Designing a minibinder against a HicB family antitoxin

The binder covers a largely acidic surface on a type II toxin-antitoxin system HicB family antitoxin from Eubacteriales. Glutamates line two strands and the loop between them, an isoleucine offers a nonpolar foothold in their midst, and a neighbouring helix presents another isoleucine and a tyrosine.

Target sequence: MKENYVYPAVFTKTEQGNIEITFLDFPEIIAEASSTDEALKTAQEALAISILGYLEEKRELPEASFLMEGVIYIQVWMPFFKNMAKEVYVRKSVTIPEWLDILAKKNSVNYSAALVKGIKSELGIEN

Starting binder, 72 residues: PLYPNYNLDSPGFPRRAIRAAQYLLRENPDDEEIREEAERLIEDVEEGRASNEEIALRIFELVWLARDKAAQ

The two are predicted to dock like this:
């Protein structure tokens, strides 16, 4: 499954001093940042949320446009952004040693939480 | 379902929503279904008849409808 996406964005300064963010390939993205300092983060978040919507609905993402001028290419790495866009959970079938399963049940271990924590630890992802 | 709802409470949201709907009108001039929904979206934004979250979702679904029609 593809995890990295790059799409061109246009930043336009508003009369109020905000930064309007639009994506040619996603006319539905409606985003505005309060300052240039926040504009890239806002663009990444808006793009990530939109991509998650496409993936949840099993829709094909548009091909990224290429423009030589007037755009800033926004890259998102989807595993990082899932918590911001109302986390999407995936079912996984796993097997573990029987002795560990017995102990986990006796101690009321939340298997999903333990798995998420373990994977984050292996990847060096905090929180 | 997970939908884009970033920055929905900003004062600029109505203008941006109308812009998105107008884009869909310009890109789909001969499609009655898209035209009717885009015009309804603009009216609902202007009259305050729907939540910002609902408007954002409807724009997303309208883009998807337009892409489905283009693929036919």
């Amino acid at each position: 499954m593809k995890e990295n996406y790059v799409y061109p964005a246009v930043f336009t300064k508003t009369e109020q001093g905000n930064i309007e963010i639009t994506f040619l390939d996603f006319p539905e993205i409606i985003a505005e940042a309060s300052s240039t300092d926040e504009a890239l983060k806002t663009a990444q978040e808006a793009l990530a949320i939109s991509i998650l919507g496409y993936l949840e609905e099993k829709r094909e993402l548009p091909e990224a446009s290429f423009l030589m001028e007037g755009v800033i290419y926004i890259q998102v790495w989807m595993p990082f952004f899932k918590n911001m866009a109302k986390e999407v959970y995936v079912r996984k079938s796993v097997t573990i040693p029987e002795w560990l399963d017995i102990l986990a049940k006796k101690n009321s271990v939340n298997y999903s939480a333990a798995l998420v924590k373990g994977i984050k630890s292996e990847l060096g992802i905090e929180n | 379902p997970l939908y884009p709802n970033y920055n929905l409470d900003s004062p600029g949201f109505p203008r941006r929503a109308i812009r998105a709907a107008q884009y869909l009108l310009r890109e789909n001039p001969d499609d009655e279904e898209i035209r009717e929904e885009a015009e309804r979206l603009i009216e609902d934004v202007e009259e305050g008849r729907a939540s910002n979250e609902e408007i954002a979702l409807r724009i997303f679904e309208l883009v998807w409808l337009a892409r489905d029609k283009a693929a036919q």

All structures and binding effects described here are computed, not measured.

The binder's opening loop lies against target Thr42, Glu45 and Ile49. Its first helix faces target Glu20, Ile30 and Glu32, and its third covers target Glu28, Tyr54 and Arg59. Each round starts from the best design so far.

Round 1 changes binder Asn7 to Trp and Asp68 to Tyr. Asn7, in the loop, hydrogen-bonds to the backbone of target Glu32, and Asp68, in the third helix, forms a salt bridge with target Arg59. Compared with the start, the pair is predicted to produce looser binding and is dropped. The variant has no reliable placement, perhaps because two small polar contacts give way to bulky rings.

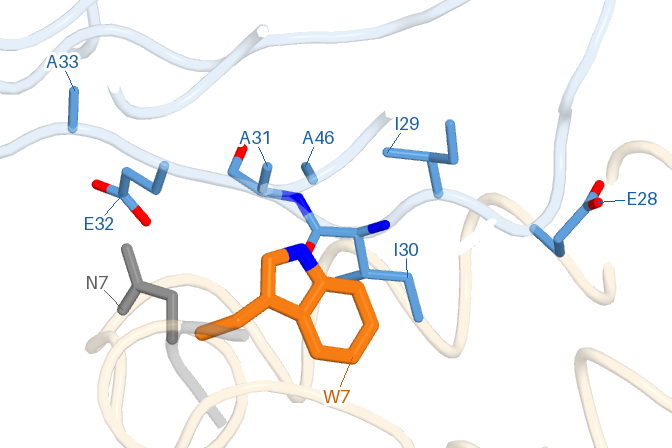
Binder Asn7 to Trp is overlaid on the earlier pose near target Ile30 and Glu32, with the old side chain gray, the new one orange and target residues blue. These views use one predicted model apiece and draw its polar contacts as dashes; only those that persist from model to model count as bonds in the text.

Round 2 changes binder Pro4 to Val, Gly12 to Ser and Phe60 to Gln. Pro4 rests on target Ile49, Gly12 grazes target Glu32, and Phe60 lies against target Glu28, Ser50 and Tyr54. The variant is predicted to bind better, and all three edits stay. Val4 only brushes Ile49, but Ser12 hydrogen-bonds to Glu32 and Gln60 to Glu28. Offering donors to these carboxylates plausibly helps, though no single edit can take the credit.

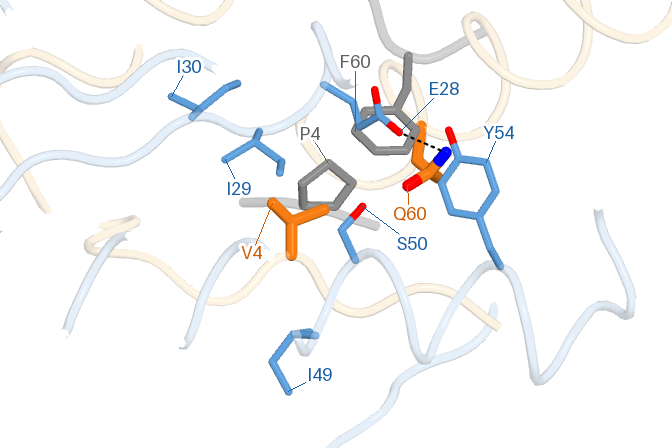
Binder Phe60 to Gln and Pro4 to Val, with target Glu28, Ile49, Ser50 and Tyr54.

Round 3 changes Glu61 to Phe and Arg67 to Lys in the binder's third helix. Glu61 has no lasting contact, while Arg67 hydrogen-bonds to the target's Asp25 backbone and Tyr54 and leans on its Pro62. For predicted binding, the pair is strongly detrimental and is discarded. No dependable complex emerges. Lysine may be unable to span arginine's two hydrogen-bond partners, although Phe61 could also be responsible.

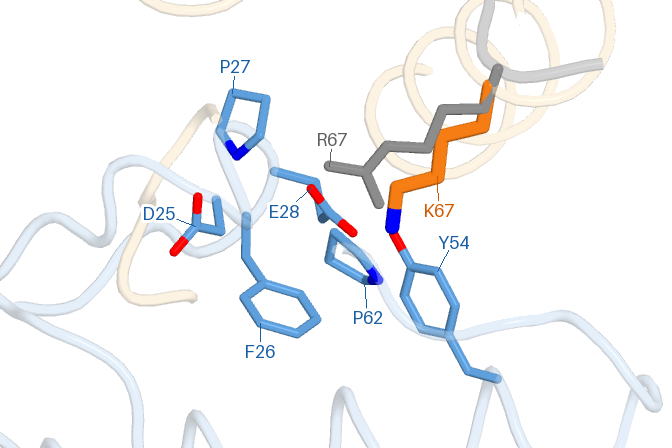
Binder Arg67 to Lys, overlaid on the earlier pose beside target Asp25, Tyr54 and Pro62.

Round 4 changes binder Arg16 to Gln in the first helix, where the arginine lies across target Glu20 and Ile30 and pairs with Glu20's charge. The variant is expected to gain a great deal of affinity and becomes the best design so far. Gln16 keeps the packing without the salt bridge, so its contacts do not explain the gain. Possibly a smaller, neutral side chain sits more easily between binder Arg15 and Arg19.

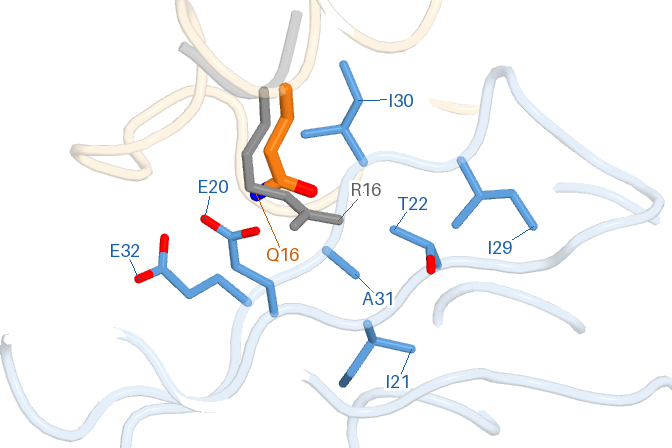
Binder Arg16 to Gln, facing target Glu20, Ile30 and Glu32.

Round 5 changes binder Gln16 to Arg and Arg67 to Phe. Gln16 touches target Glu20 and Ile30, and Arg67 holds target Asp25, Tyr54 and Pro62. Against the best design so far, these edits produce looser modelled binding, and neither stays. Arg16 adds a hydrogen bond to the Ile30 backbone, while Phe67 rests on Tyr54 but loses both of arginine's hydrogen bonds. Undoing the previous edit probably costs something, leaving the ring's own effect unclear.

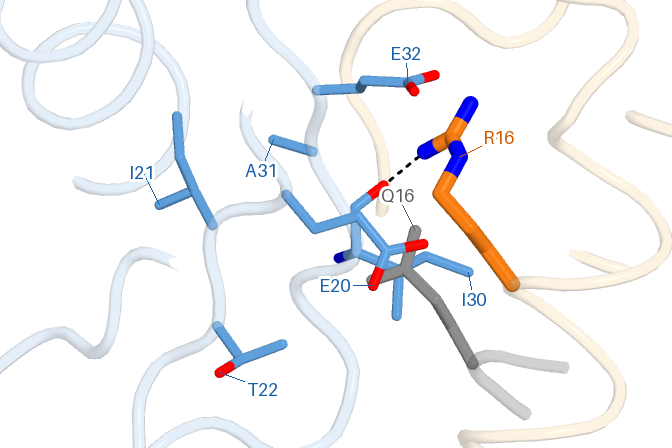
Binder Gln16 to Arg, near target Glu20, Ile30 and Glu32.

Round 6 changes binder Pro11 to Leu, just before the first helix, where the proline only skims target Glu32. The variant is predicted to bind far worse and is set aside. It finds no convincing position on the target. So faint a contact hardly explains this, and I suspect that proline's rigid ring shapes the turn into the helix.

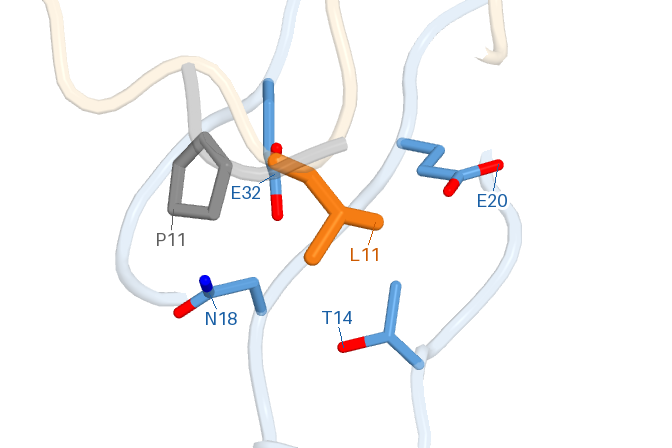
Binder Pro11 to Leu, laid on the earlier pose near target Glu20 and Glu32.

Round 7 changes binder Arg19 to Glu and Arg67 to Leu. Arg19 forms a salt bridge with target Glu20, and Arg67 links target Asp25 and Tyr54. The computed effect on binding is severely detrimental, so both arginines remain. The variant's placement is uncertain, but Glu19 would likely repel Glu20, and leucine's side chain cannot donate hydrogen bonds.

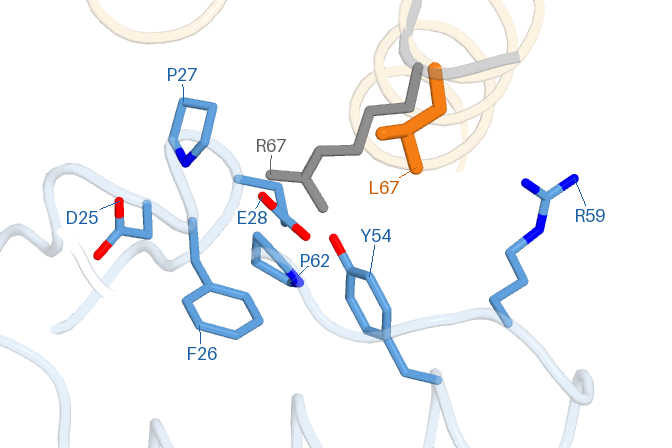
Binder Arg67 to Leu, laid on the earlier pose beside target Asp25, Tyr54 and Pro62.

Round 8 changes Asn7 to Gly and Ser10 to Leu in the binder's loop. Both old residues hydrogen-bond to target Glu32, Asn7 to its backbone. The variant is expected to gain affinity, and both edits are carried forward. The binder shifts, with Leu10 settling on target Ala31 and Glu32, Gly7 brushing target Ile30, and Gln16 gaining a hydrogen bond to Glu32. Glycine's flexibility and leucine's nonpolar bulk may together seat the loop better.

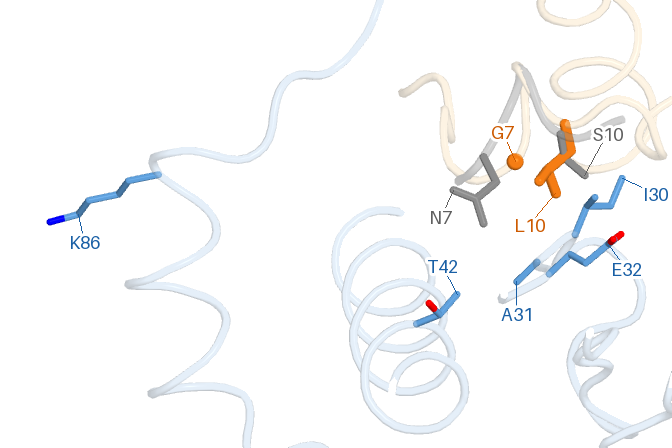
Binder Ser10 to Leu and Asn7 to Gly, along target Ile30, Ala31 and Glu32.

Round 9 changes binder Tyr3 to Trp, Phe13 to Pro and Val63 to Ile. Tyr3 has no persistent partner, Phe13 covers target Ile30, and Val63 meets target Glu28. Together they produce much looser predicted binding and are dropped. No clear binding mode remains. Proline near the start of the first helix may disturb it and uncover Ile30, but the other edits could contribute.

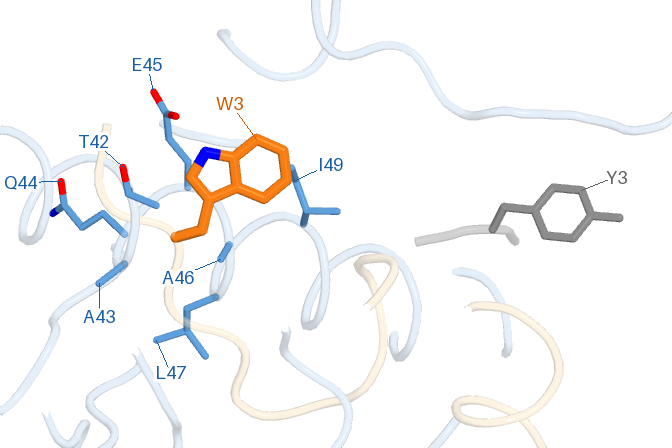
Binder Tyr3 to Trp, superposed on the earlier pose near target Thr42, Glu45 and Ile49.

Round 10 changes Gln22 to Arg and Arg26 to Glu in the binder's first helix, where neither old residue steadily touches the target. The variant is predicted to bind better and becomes the best design so far. The new residues make no steady contact either, but binder Arg15 gains a salt bridge with target Glu32, and binder Arg19 reaches target Thr22. Any benefit seems indirect, perhaps from opposite charges one turn apart steadying the helix.

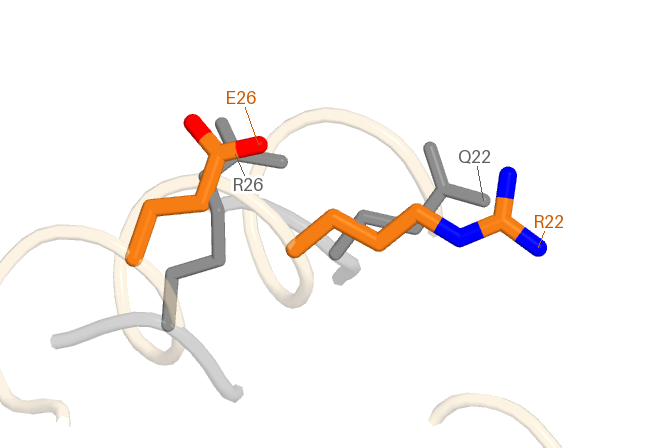
Binder Gln22 to Arg and Arg26 to Glu, with no target residue close enough to draw.

Round 11 changes binder Gln16 to Met. The glutamine lies against target Glu20 and Ile30 and hydrogen-bonds to target Glu32. For modelled binding, the edit is detrimental, so glutamine stays. Methionine preserves the packing but loses the hydrogen bond, suggesting that the amide matters as well as the size.

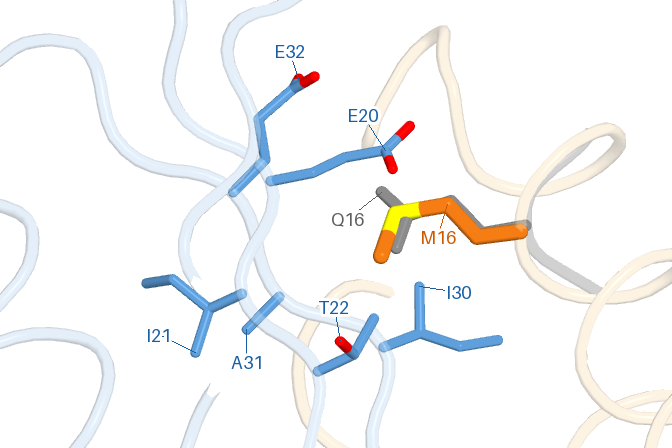
Binder Gln16 to Met, beside target Glu20, Ile30 and Glu32.

Round 12 changes binder Tyr6 to Leu, Arg67 to Lys and Asp68 to Asn. Tyr6 nestles among target Ala31, Thr42, Glu45, Ala46 and Ile49, Arg67 bonds to target Asp25 and Tyr54, and Asp68 pairs with target Arg59. The variant is expected to lose much of its affinity and is discarded. It cannot be placed reliably, possibly because both ends of the interface weaken at once.

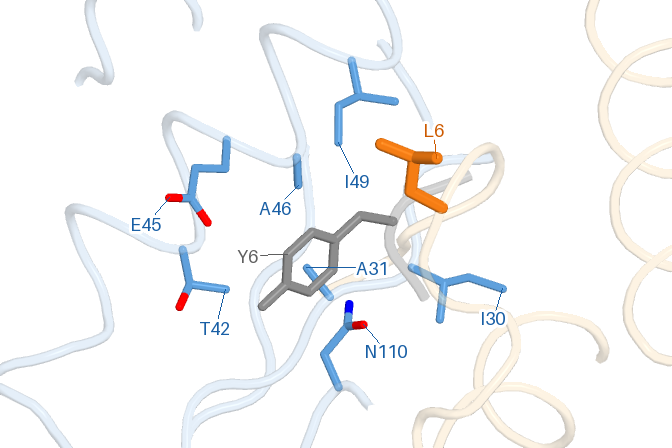
Binder Tyr6 to Leu, overlaid on the earlier pose among target Ala31, Thr42, Glu45 and Ile49.

Round 13 changes binder Arg19 to Pro and Ile59 to Val. Arg19 engages the target's Glu20, Thr22 and Ile29 backbone, while Ile59 rests on target Glu28. The pair produces far looser computed binding than the best design so far and is not kept. The complex is poorly defined. Proline removes the charge and probably distorts the helix, though the shorter valine may also cost packing.

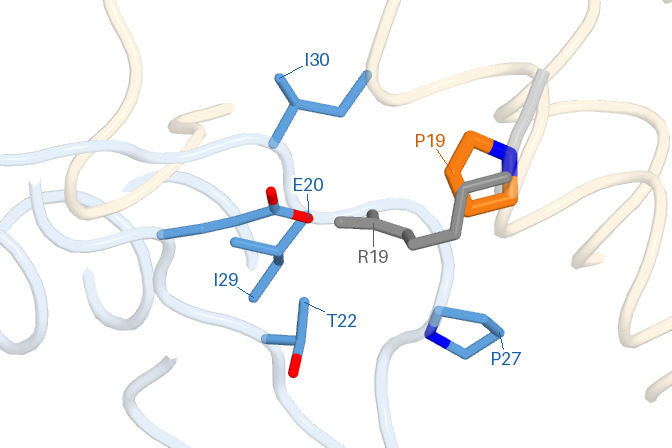
Binder Arg19 to Pro, laid on the earlier pose near target Glu20, Thr22 and Ile29.

Round 14 changes binder Leu10 to Glu and Gln16 to Asp. Leu10 lies along target Ile30, Ala31 and Glu32, and Gln16 donates a hydrogen bond to that same glutamate. The variant is predicted to bind much worse, and both edits are dropped. There is no trustworthy pose to inspect, but two new carboxylates facing target Glu20 and Glu32 would likely be repelled.

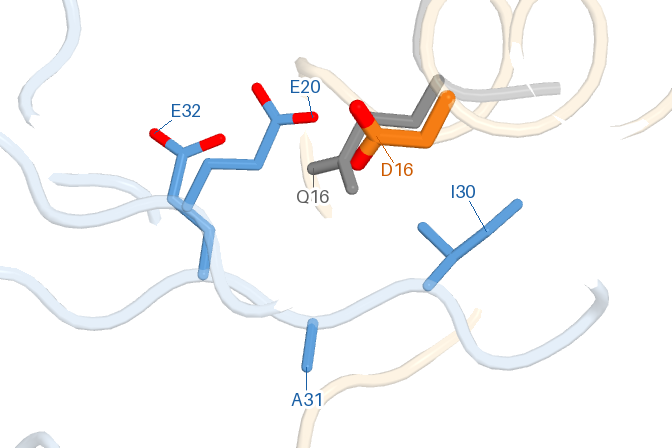
Binder Gln16 to Asp, superposed on the earlier pose by target Glu20, Ile30 and Glu32.

Round 15 changes binder Asn5 to Thr and Phe13 to Asn. Asn5 hydrogen-bonds to the backbone of target Glu28, and Phe13 sits on target Ile30. For predicted binding, the pair is highly detrimental and is left behind. The binder's position becomes uncertain. As in round 9, uncovering Ile30 is a plausible cause, but neither round isolates Phe13.

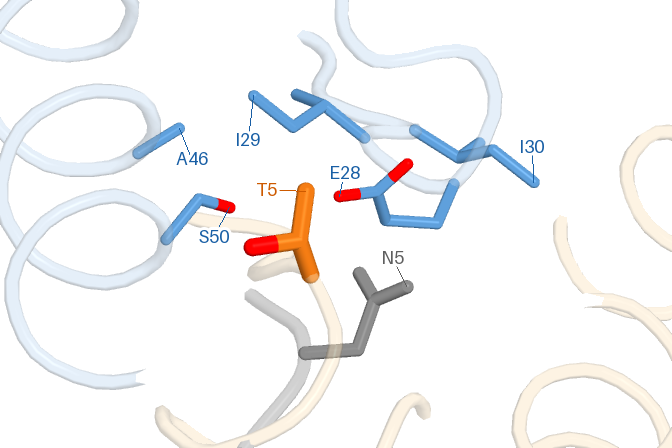
Binder Asn5 to Thr, near target Glu28, Ile29 and Ile30.

Round 16 changes binder Tyr6 to Gln, Asp9 to Leu and Asp68 to Phe. Tyr6 lies against the target helix, Asp9 grazes target Asn110, and Asp68 pairs with target Arg59. The variant is expected to lose affinity heavily and is not kept. No credible arrangement emerges, perhaps because the tyrosine's packing and the salt bridge go together.

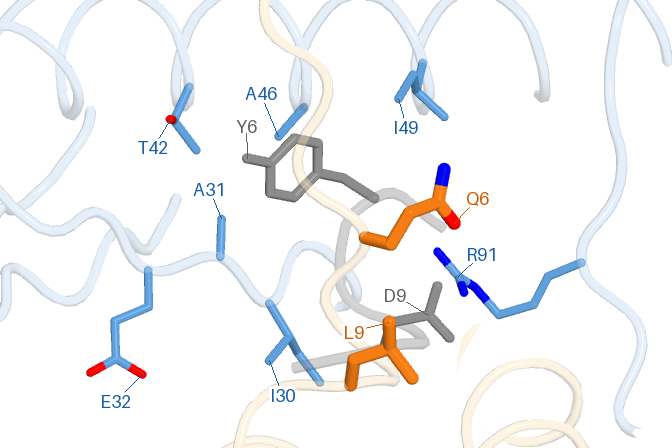
Binder Tyr6 to Gln and Asp9 to Leu, near target Ala31, Thr42, Ala46 and Ile49.

The best design overall comes from round 10 and is predicted to bind far better than the start, with a confidently modelled interface. It carries Pro4 to Val, Asn7 to Gly, Ser10 to Leu, Gly12 to Ser, Arg16 to Gln, Gln22 to Arg, Arg26 to Glu and Phe60 to Gln.

Final binder sequence: PLYVNYGLDLPSFPRQAIRAARYLLEENPDDEEIREEAERLIEDVEEGRASNEEIALRIQELVWLARDKAAQ

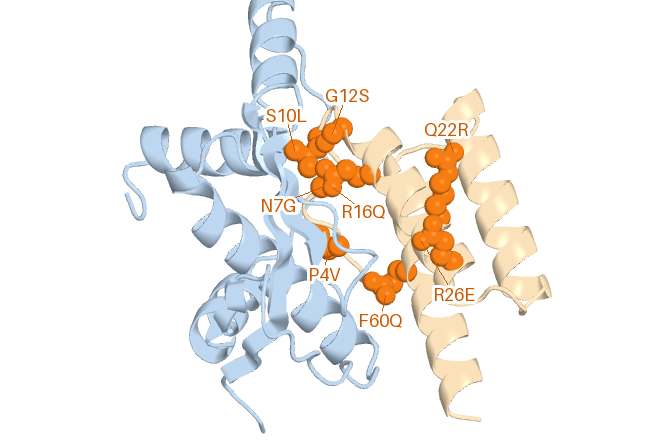
The whole final complex, with the target pale blue, the binder pale orange and side chains that differ from the start as orange spheres.

The predictions favor a binder that meets this target's glutamates with hydrogen-bond donors and well-placed positive charges. Binder Arg15 and Arg19 pair with target Glu20, Ser12 and Gln16 bond to target Glu32, and Gln60 bonds to target Glu28. The clearest preference is at binder position 16, where a neutral amide outperforms both arginine and methionine. Target Ile30 is covered by the binder's nonpolar Leu10 and Phe13 and bonds backbone to backbone with its Gly7, while the rings of binder Tyr6 and Trp64 lie on the target helix. Binder Arg67 links target Asp25 and Tyr54, and binder Asp68 answers target Arg59. Away from the main contacts, the predictions favor binder Pro11 and the Arg22 and Glu26 pair. They disfavor acids facing target Glu20 and Glu32, prolines in the first helix, and replacing binder Tyr6, Phe13, Arg67 or Asp68, although these cautions all rest on edits made in combination.